Engineer: Let's follow a nanobody against mediator of RNA polymerase II transcription subunit 18-like, from Protostomia. The two chains come first, each numbered sequentially as shown, not by an antibody scheme.

Target: MMSEFWNTAITAQVIPFQEWLMQGSVMNQQRETLKHRLEGLCDNTENGDETFVDHEMVYSLRNGDNSVTLHVRTALDHPDMPWHLRYVGSDMNKVDNIIVRSYIEAAVSKNISKFLTDMGFSLDYEYVAKGFLFRRGKMKVTVSTIFKMTLPGSTDLHNLEQVSGSHLVELSVMTSKTEQIEQDMKNFAEQLKPLVSLEKLDHRLLAN

Starting nanobody: EVQLVESGGGLVQAGGSLRLSCVASGITIRDDFIAWYRQPPGNERDWVATIFGRSIFYADSVKGRFTVSRDNAKNTLYLQMNSLEPEDTATYYCWDTDNNIWGQGTLVTVSS

The predicted pose of the binder on its target:
């Protein structure tokens, strides 16, 4: 069980929400077509698509049979922005193609990595994700390419190697509650077929 | 087939300007990390700049002097080089990081 000290350090200054998530993948051949479909379906402005180049660091703390996983994220293309710490719970939805999990997210300083290491967390894996972000109402869609670092700890773009020839597609909603979210997500996912089929995917692809 | 072709190199006096082009085929350059590298005579390739989306990353040695831009309709990447110095003399390459494809390079010579 995680101590009350850890809970306070992780959860401060956020409102607990649920993340509703569906995932799929596309190959290079379909990525441009999918992007055009999303541009037509989503609320993106005339300023063009929002892009990201994020360094994701996944930390864990094992305490007996339990483990706690935290994600630290920083935007490499916006180094002046705060870093983000994220905790996500286990999937609560056993019978559907949608992952539903609690999550807590807070803005943190770059000192968070040392803080986590001093508290006993170890870095499990890290990667760089670059991609495009689309929004429609409460729904967010990302199409991202995942890179591993060929030099440990280096985020220099010339030291990155693409993990696979496929690109991750994620449809998500962050919400405190609504019974209409499931149907809205399923309806939107149908509009992306046959370019991509969204479902629960095994997240272990990113651990490699 | 993915192909990158650089052009626009040549001889220029110190303090001058030059604009390089990188024309891509077989990919959409908007979707990839596309980089400029340079190789000075007798030396290793050095990173110059990378573009993805609206984000552009520059090596410290060229910040403020070099500017990257992209024309998506022509599938072409540009490198505008201003205030050129003799140490900028190199063969300049473009590189698609996602597909690991290099162009053939274009030679830039800056005379003192």

Engineer: Where does the binder sit?

Analyst: On a mixed patch of the target. A helix offers Arg31, Glu32 and Lys35; strands offer Val53, Lys130 and Phe147; loops add Asn47, Asp77 and Leu157. The surface is therefore part greasy, part charged, with several positive side chains. The nanobody reaches it with its three binding loops, CDR1, CDR2 and CDR3. Poses and effects alike are computed from predicted structures, and no experiment has confirmed any of them.

Engineer: Round one: Arg30Ala in CDR1 with Phe57Leu in CDR2. What do the old residues do?

Analyst: Binder Arg30 sits near target Lys35, positive beside positive. Binder Phe57 lies against target Val53, Leu76, Asp77 and Leu157. The pair is predicted to destabilize the complex strongly, so the parent stays. No reliable placement remains, so new contacts can't be read. Leucine is smaller than phenylalanine and may fill the greasy area less well, but the two mutations aren't separated.

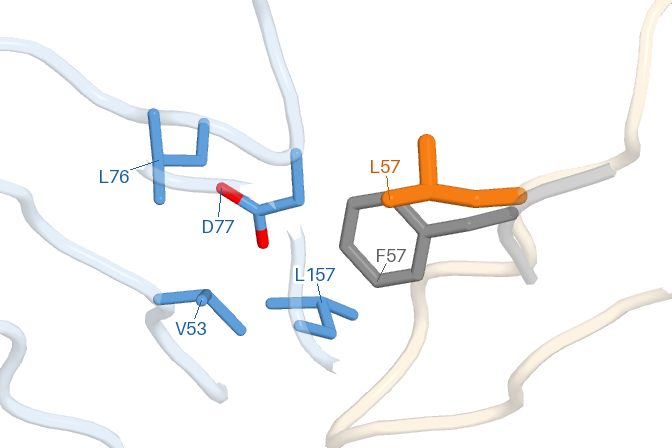
Phe57Leu laid onto the earlier design's pose, near target Val53, Leu76, Asp77 and Leu157; the old side chain is gray, the new one orange and the target's residues blue. Each close-up shows one of several predicted models, with close polar atoms joined by dashes; only those that persist from model to model count as bonds in the text.

Engineer: Round two uses the same positions: Arg30Glu with Phe57Met.

Analyst: The old contacts are those just described. This pair outperforms the parent in silico, by a plain margin, and becomes the new parent. The binder shifts: Glu30 has no lasting target contact, and Met57 rests on target Asp156. Binder Ile27 now meets target Glu32, Asp32 forms a salt bridge with target Lys130, and Phe33 reaches target Leu160 while leaving Val53. Losing the positive charge near Lys35 could help, but Arg30Ala loses it too, so charge alone is not the explanation. Credit stays with the pair.

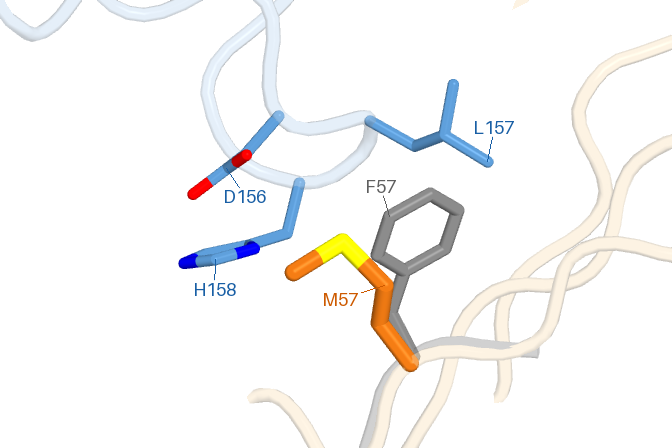
Phe57Met, with the old binder laid onto the new pose, near target Asp156, Leu157 and His158.

Engineer: Round three is a single mutation in CDR3, Asp98Ile.

Analyst: In the parent, binder Asp98 forms salt bridges with target Arg31 and Lys130, touches Phe147, and hydrogen-bonds to Gln162 through its backbone. Isoleucine is expected to reduce affinity severely, and the parent is kept. The model finds no trustworthy pose for it. The likely reason is charge: isoleucine cannot pair with the target's positive residues.

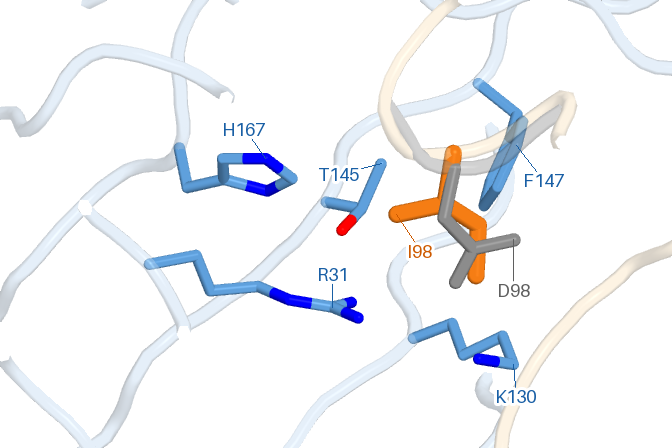
Asp98Ile laid onto the earlier design's pose, near target Arg31, Lys130, Thr145, Phe147 and His167.

Engineer: And round four, Asp98Val, with a smaller greasy side chain?

Analyst: The same aspartate contacts are at stake. Valine far underperforms the parent in silico, and the parent is unchanged. Again the binding position becomes uncertain. Valine is also uncharged, which fits the inference that this spot needs an acid.

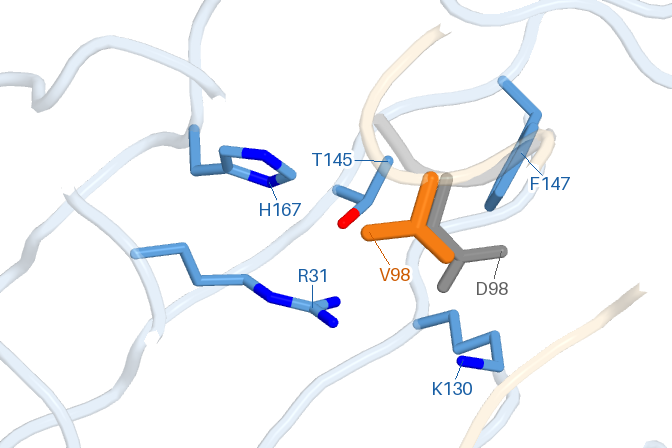
Asp98Val laid onto the earlier design's pose, near target Arg31, Lys130, Thr145, Phe147 and His167.

Engineer: Round five joins two loops: Thr50Ala in CDR2 and Asn100Trp in CDR3.

Analyst: Binder Thr50 lies against target Leu157, while Asn100 only grazes target Asn28 and Gln162. Together the mutations are predicted to destabilize the complex by a large margin, so they are dropped. No dependable contacts survive to compare. Tryptophan's bulk may be hard to fit at position 100, but the alanine could also contribute.

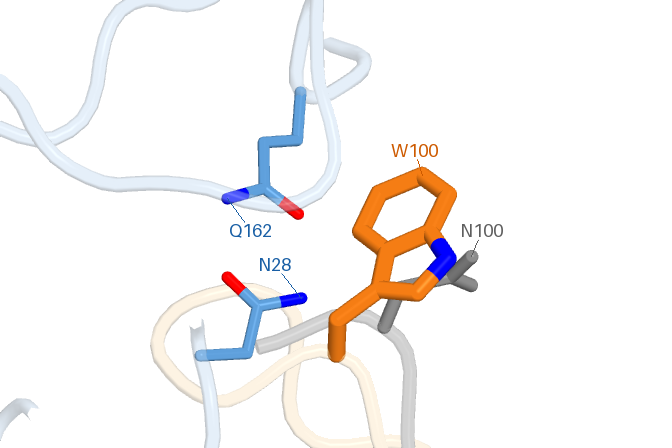
Asn100Trp laid onto the earlier design's pose, near target Asn28 and Gln162.

Engineer: Round six is in CDR1: Ile27Ala with Phe33His.

Analyst: Binder Ile27 rests on target Glu32. Phe33 covers target Lys130, Phe147, Leu157 and Leu160. The double mutant is expected to reduce affinity greatly, and the parent remains. Its placement is too uncertain to interpret. Histidine is more polar than phenylalanine, which may suit this largely greasy area poorly, though Ile27Ala also removes bulk.

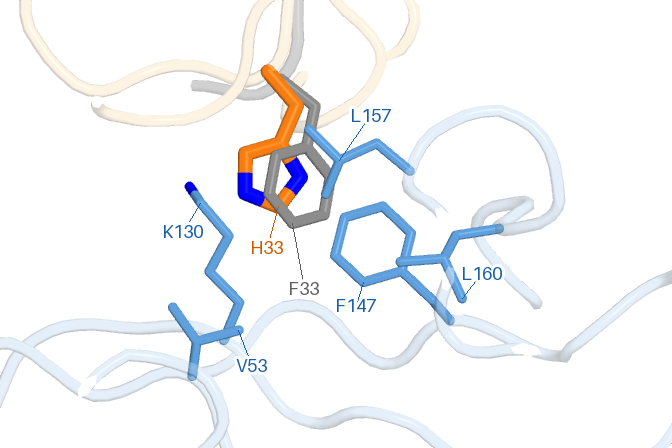
Phe33His laid onto the earlier design's pose, near target Val53, Lys130, Phe147, Leu157 and Leu160.

Engineer: Round seven is Gly26Arg, at the start of CDR1.

Analyst: Binder Gly26 makes only a slight contact with target Glu32. Arginine underperforms the parent badly in silico and is not carried forward. The predicted interface loses its definition, even though arginine's charge is opposite to Glu32's. The added bulk is a plausible cause, since glycine has no side chain.

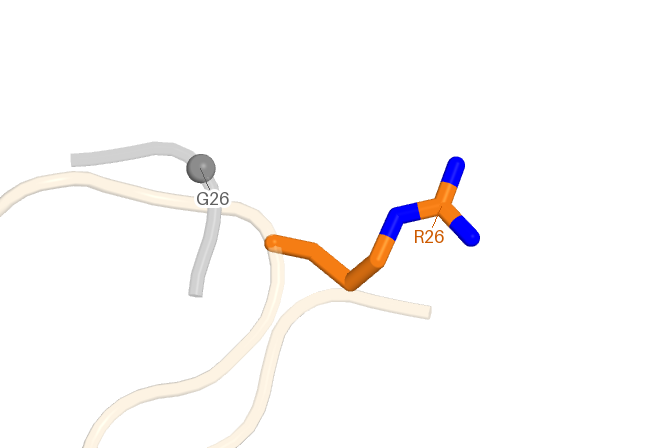
Gly26Arg in the binder, with no target residue close enough to be drawn.

Engineer: Round eight: Thr28Gln in CDR1 and Thr97Phe in CDR3.

Analyst: Binder Thr28 just brushes target Glu32, and Thr97 lies against target Phe147. This combination is predicted to destabilize the complex strongly; the parent holds. No pose is firm enough to give new contacts. Phenylalanine may be too large where threonine sits, but the glutamine's share is unknown.

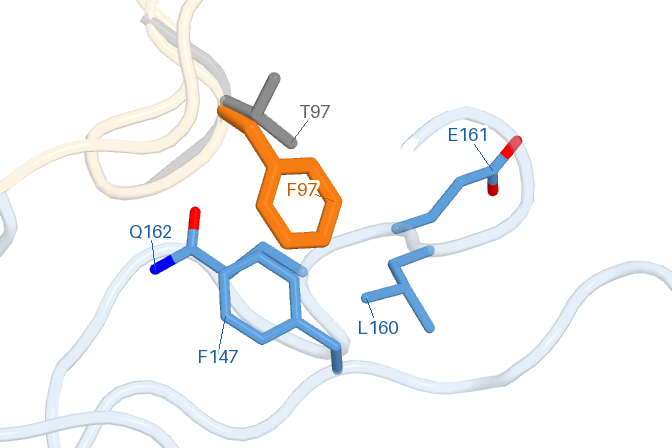
Thr97Phe laid onto the earlier design's pose, near target Phe147, Leu160, Glu161 and Gln162.

Engineer: Round nine is Asp31Gly in CDR1 with Phe52Leu in CDR2.

Analyst: Binder Asp31 forms a salt bridge with target Lys35, touches target Phe132, and hydrogen-bonds to Lys130 through its backbone. Phe52 covers target Val53 and Lys130. Affinity is expected to fall sharply with both changed, and neither is kept. The predicted binding mode is no longer credible. Glycine removes the charge that pairs with Lys35, a likely cost, while leucine gives up an aromatic ring. The round cannot say which matters more.

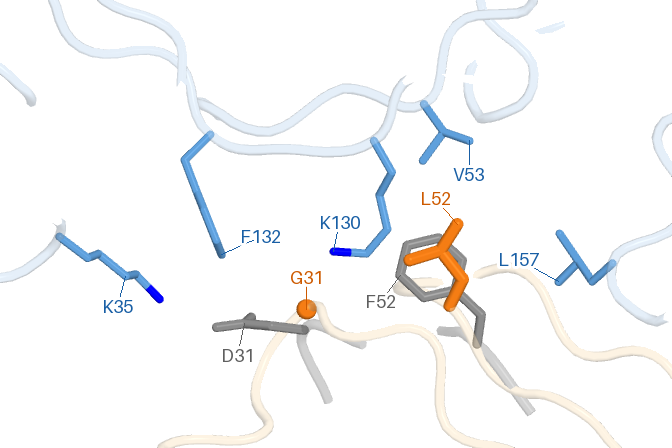
Phe52Leu and Asp31Gly, near target Lys35, Val53, Lys130, Phe132 and Leu157.

Engineer: Round ten returns to position 33, alone this time: Phe33Leu.

Analyst: Binder Phe33 still spans target Lys130, Phe147, Leu157 and Leu160. Leucine is predicted to stabilize the complex, a plain gain, and this version becomes the parent. Leu33 keeps only the Leu157 contact, while binder Met57 also reaches Leu157. The salt bridge from binder Asp32 to target Lys130 disappears. Leucine stays greasy while taking less room, which may suit Leu157, but the contact changes don't fully explain a gain.

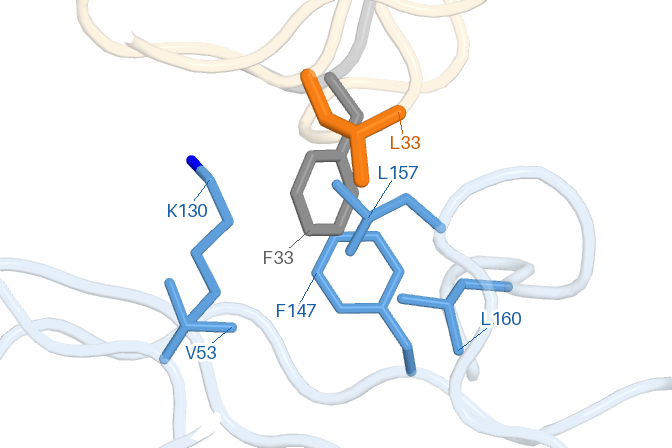
Phe33Leu, near target Val53, Lys130, Phe147, Leu157 and Leu160.

Engineer: Round eleven pairs Thr28Ile in CDR1 with Asn100Lys in CDR3.

Analyst: Binder Thr28 skims target Glu32, and Asn100 skims target Gln162. The pair outperforms the parent by a large margin in silico and is carried forward. Ile28 now rests on Glu32, and the Lys100 side chain hydrogen-bonds to the backbone of target Leu160. The binder also shifts, bringing Phe52 onto target Thr51 and Gly131. Lysine is longer than asparagine, which may help it reach Leu160. The two mutations share the credit.

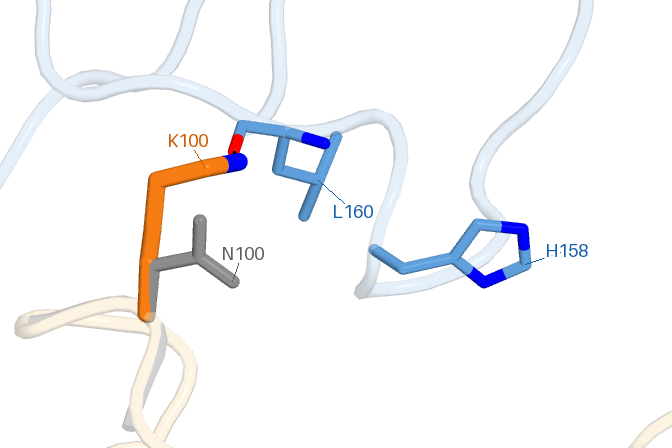
Asn100Lys, with the old binder laid onto the new pose, near target His158 and Leu160.

Engineer: Round twelve, Ile34Val, is also in CDR1. Does it face the target?

Analyst: Binder Ile34 has no lasting target contact. Valine is predicted to leave stability about the same, so the parent stays. Val34 makes no lasting contact either. Around it, binder Tyr37 gains a hydrogen bond to target Asp156, while Ile28 leaves Glu32. Both side chains are greasy and similar in size, which fits a neutral result.

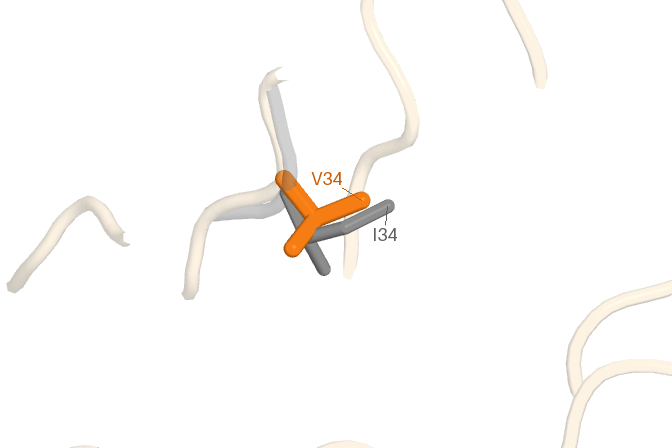
Ile34Val in the binder, with no target residue close enough to be drawn.

Engineer: Round thirteen: Asp32Glu in CDR1 with Thr50Met in CDR2.

Analyst: Binder Asp32 lightly meets target Arg31 and Lys130; Thr50 lies against target Leu157. The pair performs about level with the parent in silico, and the parent is retained. Glu32 forms a salt bridge with target Arg31, and Met50 spreads over target Val53, Asp77 and Leu157. Meanwhile, binder Met57 leaves Val53 and Leu76. The longer side chains gain contacts, but losses nearby may offset them.

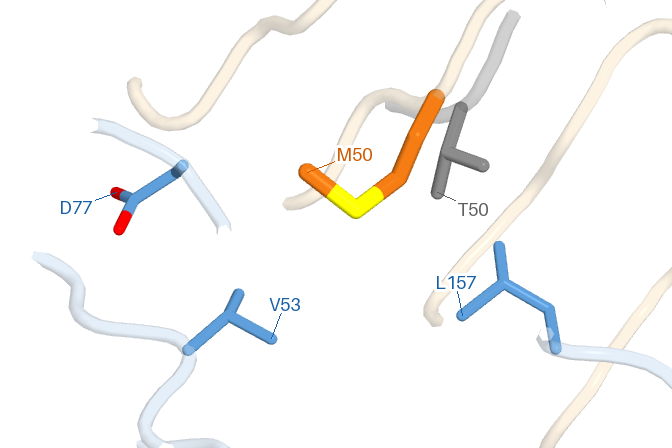
Thr50Met, near target Val53, Asp77 and Leu157.

Engineer: Round fourteen puts glycine at the CDR3 acid: Asp98Gly.

Analyst: In this parent, binder Asp98 forms a salt bridge with target Lys130. Glycine is expected to reduce affinity severely, so aspartate remains. The pose can't be trusted. Like isoleucine and valine, glycine lacks the negative charge, the simplest shared explanation.

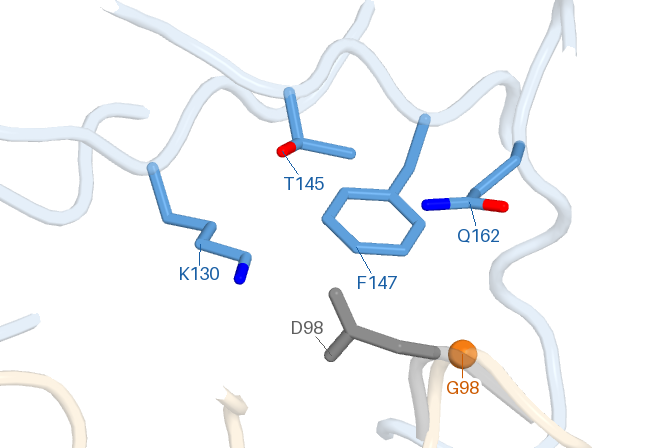
Asp98Gly laid onto the earlier design's pose, near target Lys130, Thr145, Phe147 and Gln162.

Engineer: Round fifteen tests the new lysine by itself: Lys100Tyr.

Analyst: The binder's Lys100 side chain hydrogen-bonds to the backbone of target Leu160. Tyrosine is predicted to destabilize the complex strongly, and lysine stays. No clear arrangement replaces the old one. A rigid aromatic ring in place of a flexible, charged chain is the probable problem.

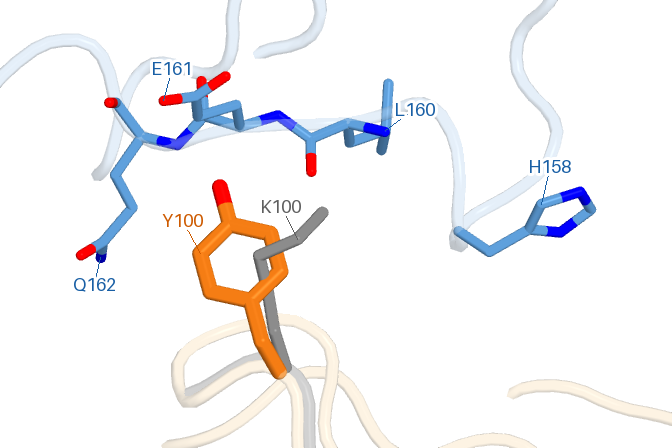
Lys100Tyr laid onto the earlier design's pose, near target His158, Leu160, Glu161 and Gln162.

Engineer: Round sixteen is Arg54Lys in CDR2.

Analyst: Binder Arg54 touches target Asn47 and Glu50. Its side chain hydrogen-bonds to the backbone of target Gly48, and its own backbone bonds to Thr51. Lysine brings no clear change in expected affinity, and the parent stands. Lys54 touches Asn47 and Gly48 and keeps the backbone bond to Thr51, but loses Glu50. Both residues are long and positive, which likely makes the swap mild.

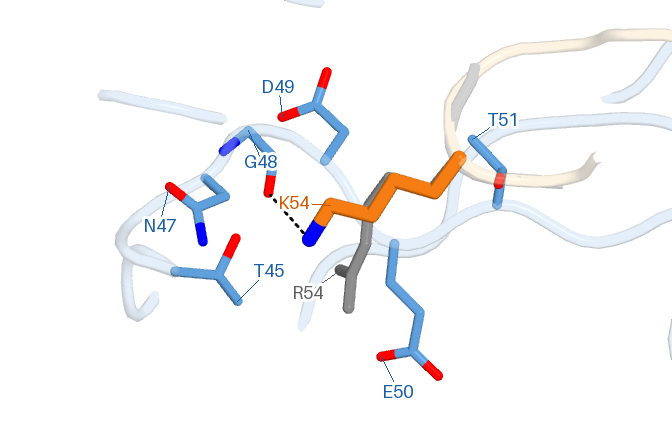
Arg54Lys, near target Thr45, Asn47, Gly48, Asp49, Glu50 and Thr51.

Engineer: Round seventeen: Gly53Ala in CDR2 with Thr97Leu in CDR3.

Analyst: Binder Gly53 just meets target Thr51, and Thr97 lies against target Phe147, Leu157 and Leu160. The double mutant far underperforms the parent in silico and is set aside. Yet Ala53 still meets Thr51, and Leu97 keeps Phe147 and Leu160. Binder Asp31 loses its backbone hydrogen bond to target Lys130. These modest changes don't explain so large a drop.

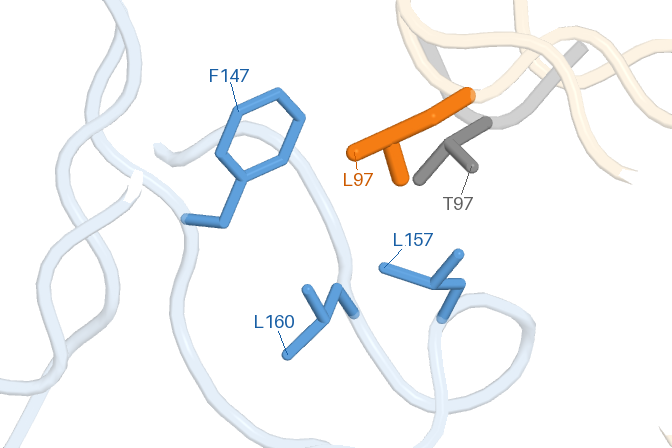
Thr97Leu, near target Phe147, Leu157 and Leu160.

Engineer: Round eighteen is Ile28Lys with Asp32Trp, both in CDR1.

Analyst: Binder Ile28 rests on target Glu32, and Asp32 lightly meets target Arg31 and Lys130. Together the mutations are predicted to destabilize the complex by a wide margin, and the parent stays. No contacts can be assigned with confidence. Tryptophan removes a negative charge near two positive target residues, a possible cost, but lysine's part is not isolated.

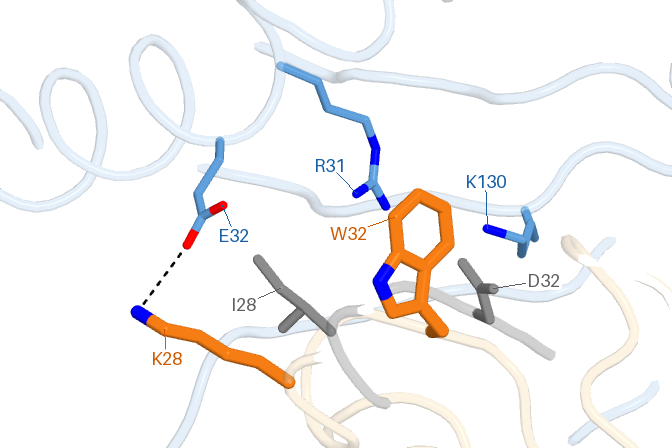
Ile28Lys and Asp32Trp, near target Arg31, Glu32 and Lys130.

Engineer: Which design leads at the end?

Analyst: The parent from round eleven. It carries Thr28Ile, Arg30Glu, Phe33Leu, Phe57Met and Asn100Lys, and is predicted to be far more stable in complex than the start.

Final nanobody: EVQLVESGGGLVQAGGSLRLSCVASGIIIEDDLIAWYRQPPGNERDWVATIFGRSIMYADSVKGRFTVSRDNAKNTLYLQMNSLEPEDTATYYCWDTDNKIWGQGTLVTVSS

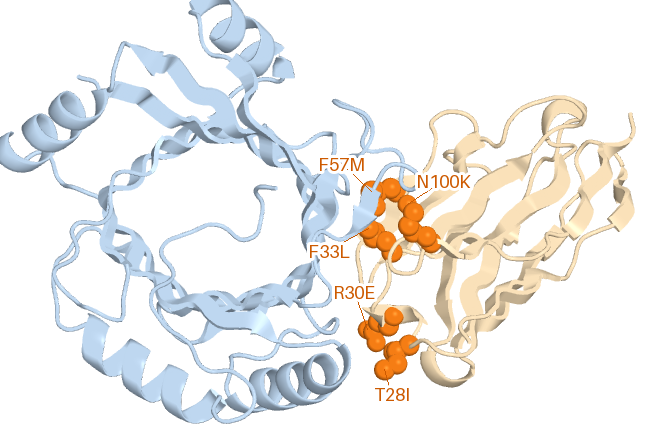
The whole final complex, with the target pale blue, the binder pale orange, and side chains that differ from the start shown as orange spheres.

Engineer: So what does this target want from a binder?

Analyst: Above all, the predictions favor an acid at binder position 98, facing target Lys130: each uncharged replacement, tested alone, fails badly. Asp31 probably plays a similar role beside target Lys35, though its only test also changed Phe52. At position 32, an acid looks suitable; glutamate is tolerated alongside Thr50Met.

Engineer: And the greasy part?

Analyst: Leucine at position 33 is favored over phenylalanine and meets target Val53 and Leu157. Methionine at 57 covers Val53, Leu76 and Asp77, but its benefit arrived with Arg30Glu. Phe52 spans target Thr51, Val53, Lys130, Gly131 and Phe132, so keeping its aromatic ring is sensible, if not proven in isolation. Position 50 accepts methionine alongside Asp32Glu.

Engineer: What about the edges?

Analyst: Lysine at 100 suits the backbone of target Leu160, and tyrosine there is clearly disfavored. Isoleucine at 28 is promising, but it came with that lysine. A long, positive residue works at 54, near target Asn47, whether arginine or lysine. Position 34 tolerates valine.

Engineer: What should a designer avoid?

Analyst: Avoid losing the charge at 98, and avoid arginine at 26. Be wary of larger side chains at 97, since phenylalanine and leucine both sit in failing pairs, though their partners may share the blame. In short, the predictions favor acids facing the target's positive residues, compact greasy side chains near Leu157, and a long lysine at the Leu160 edge.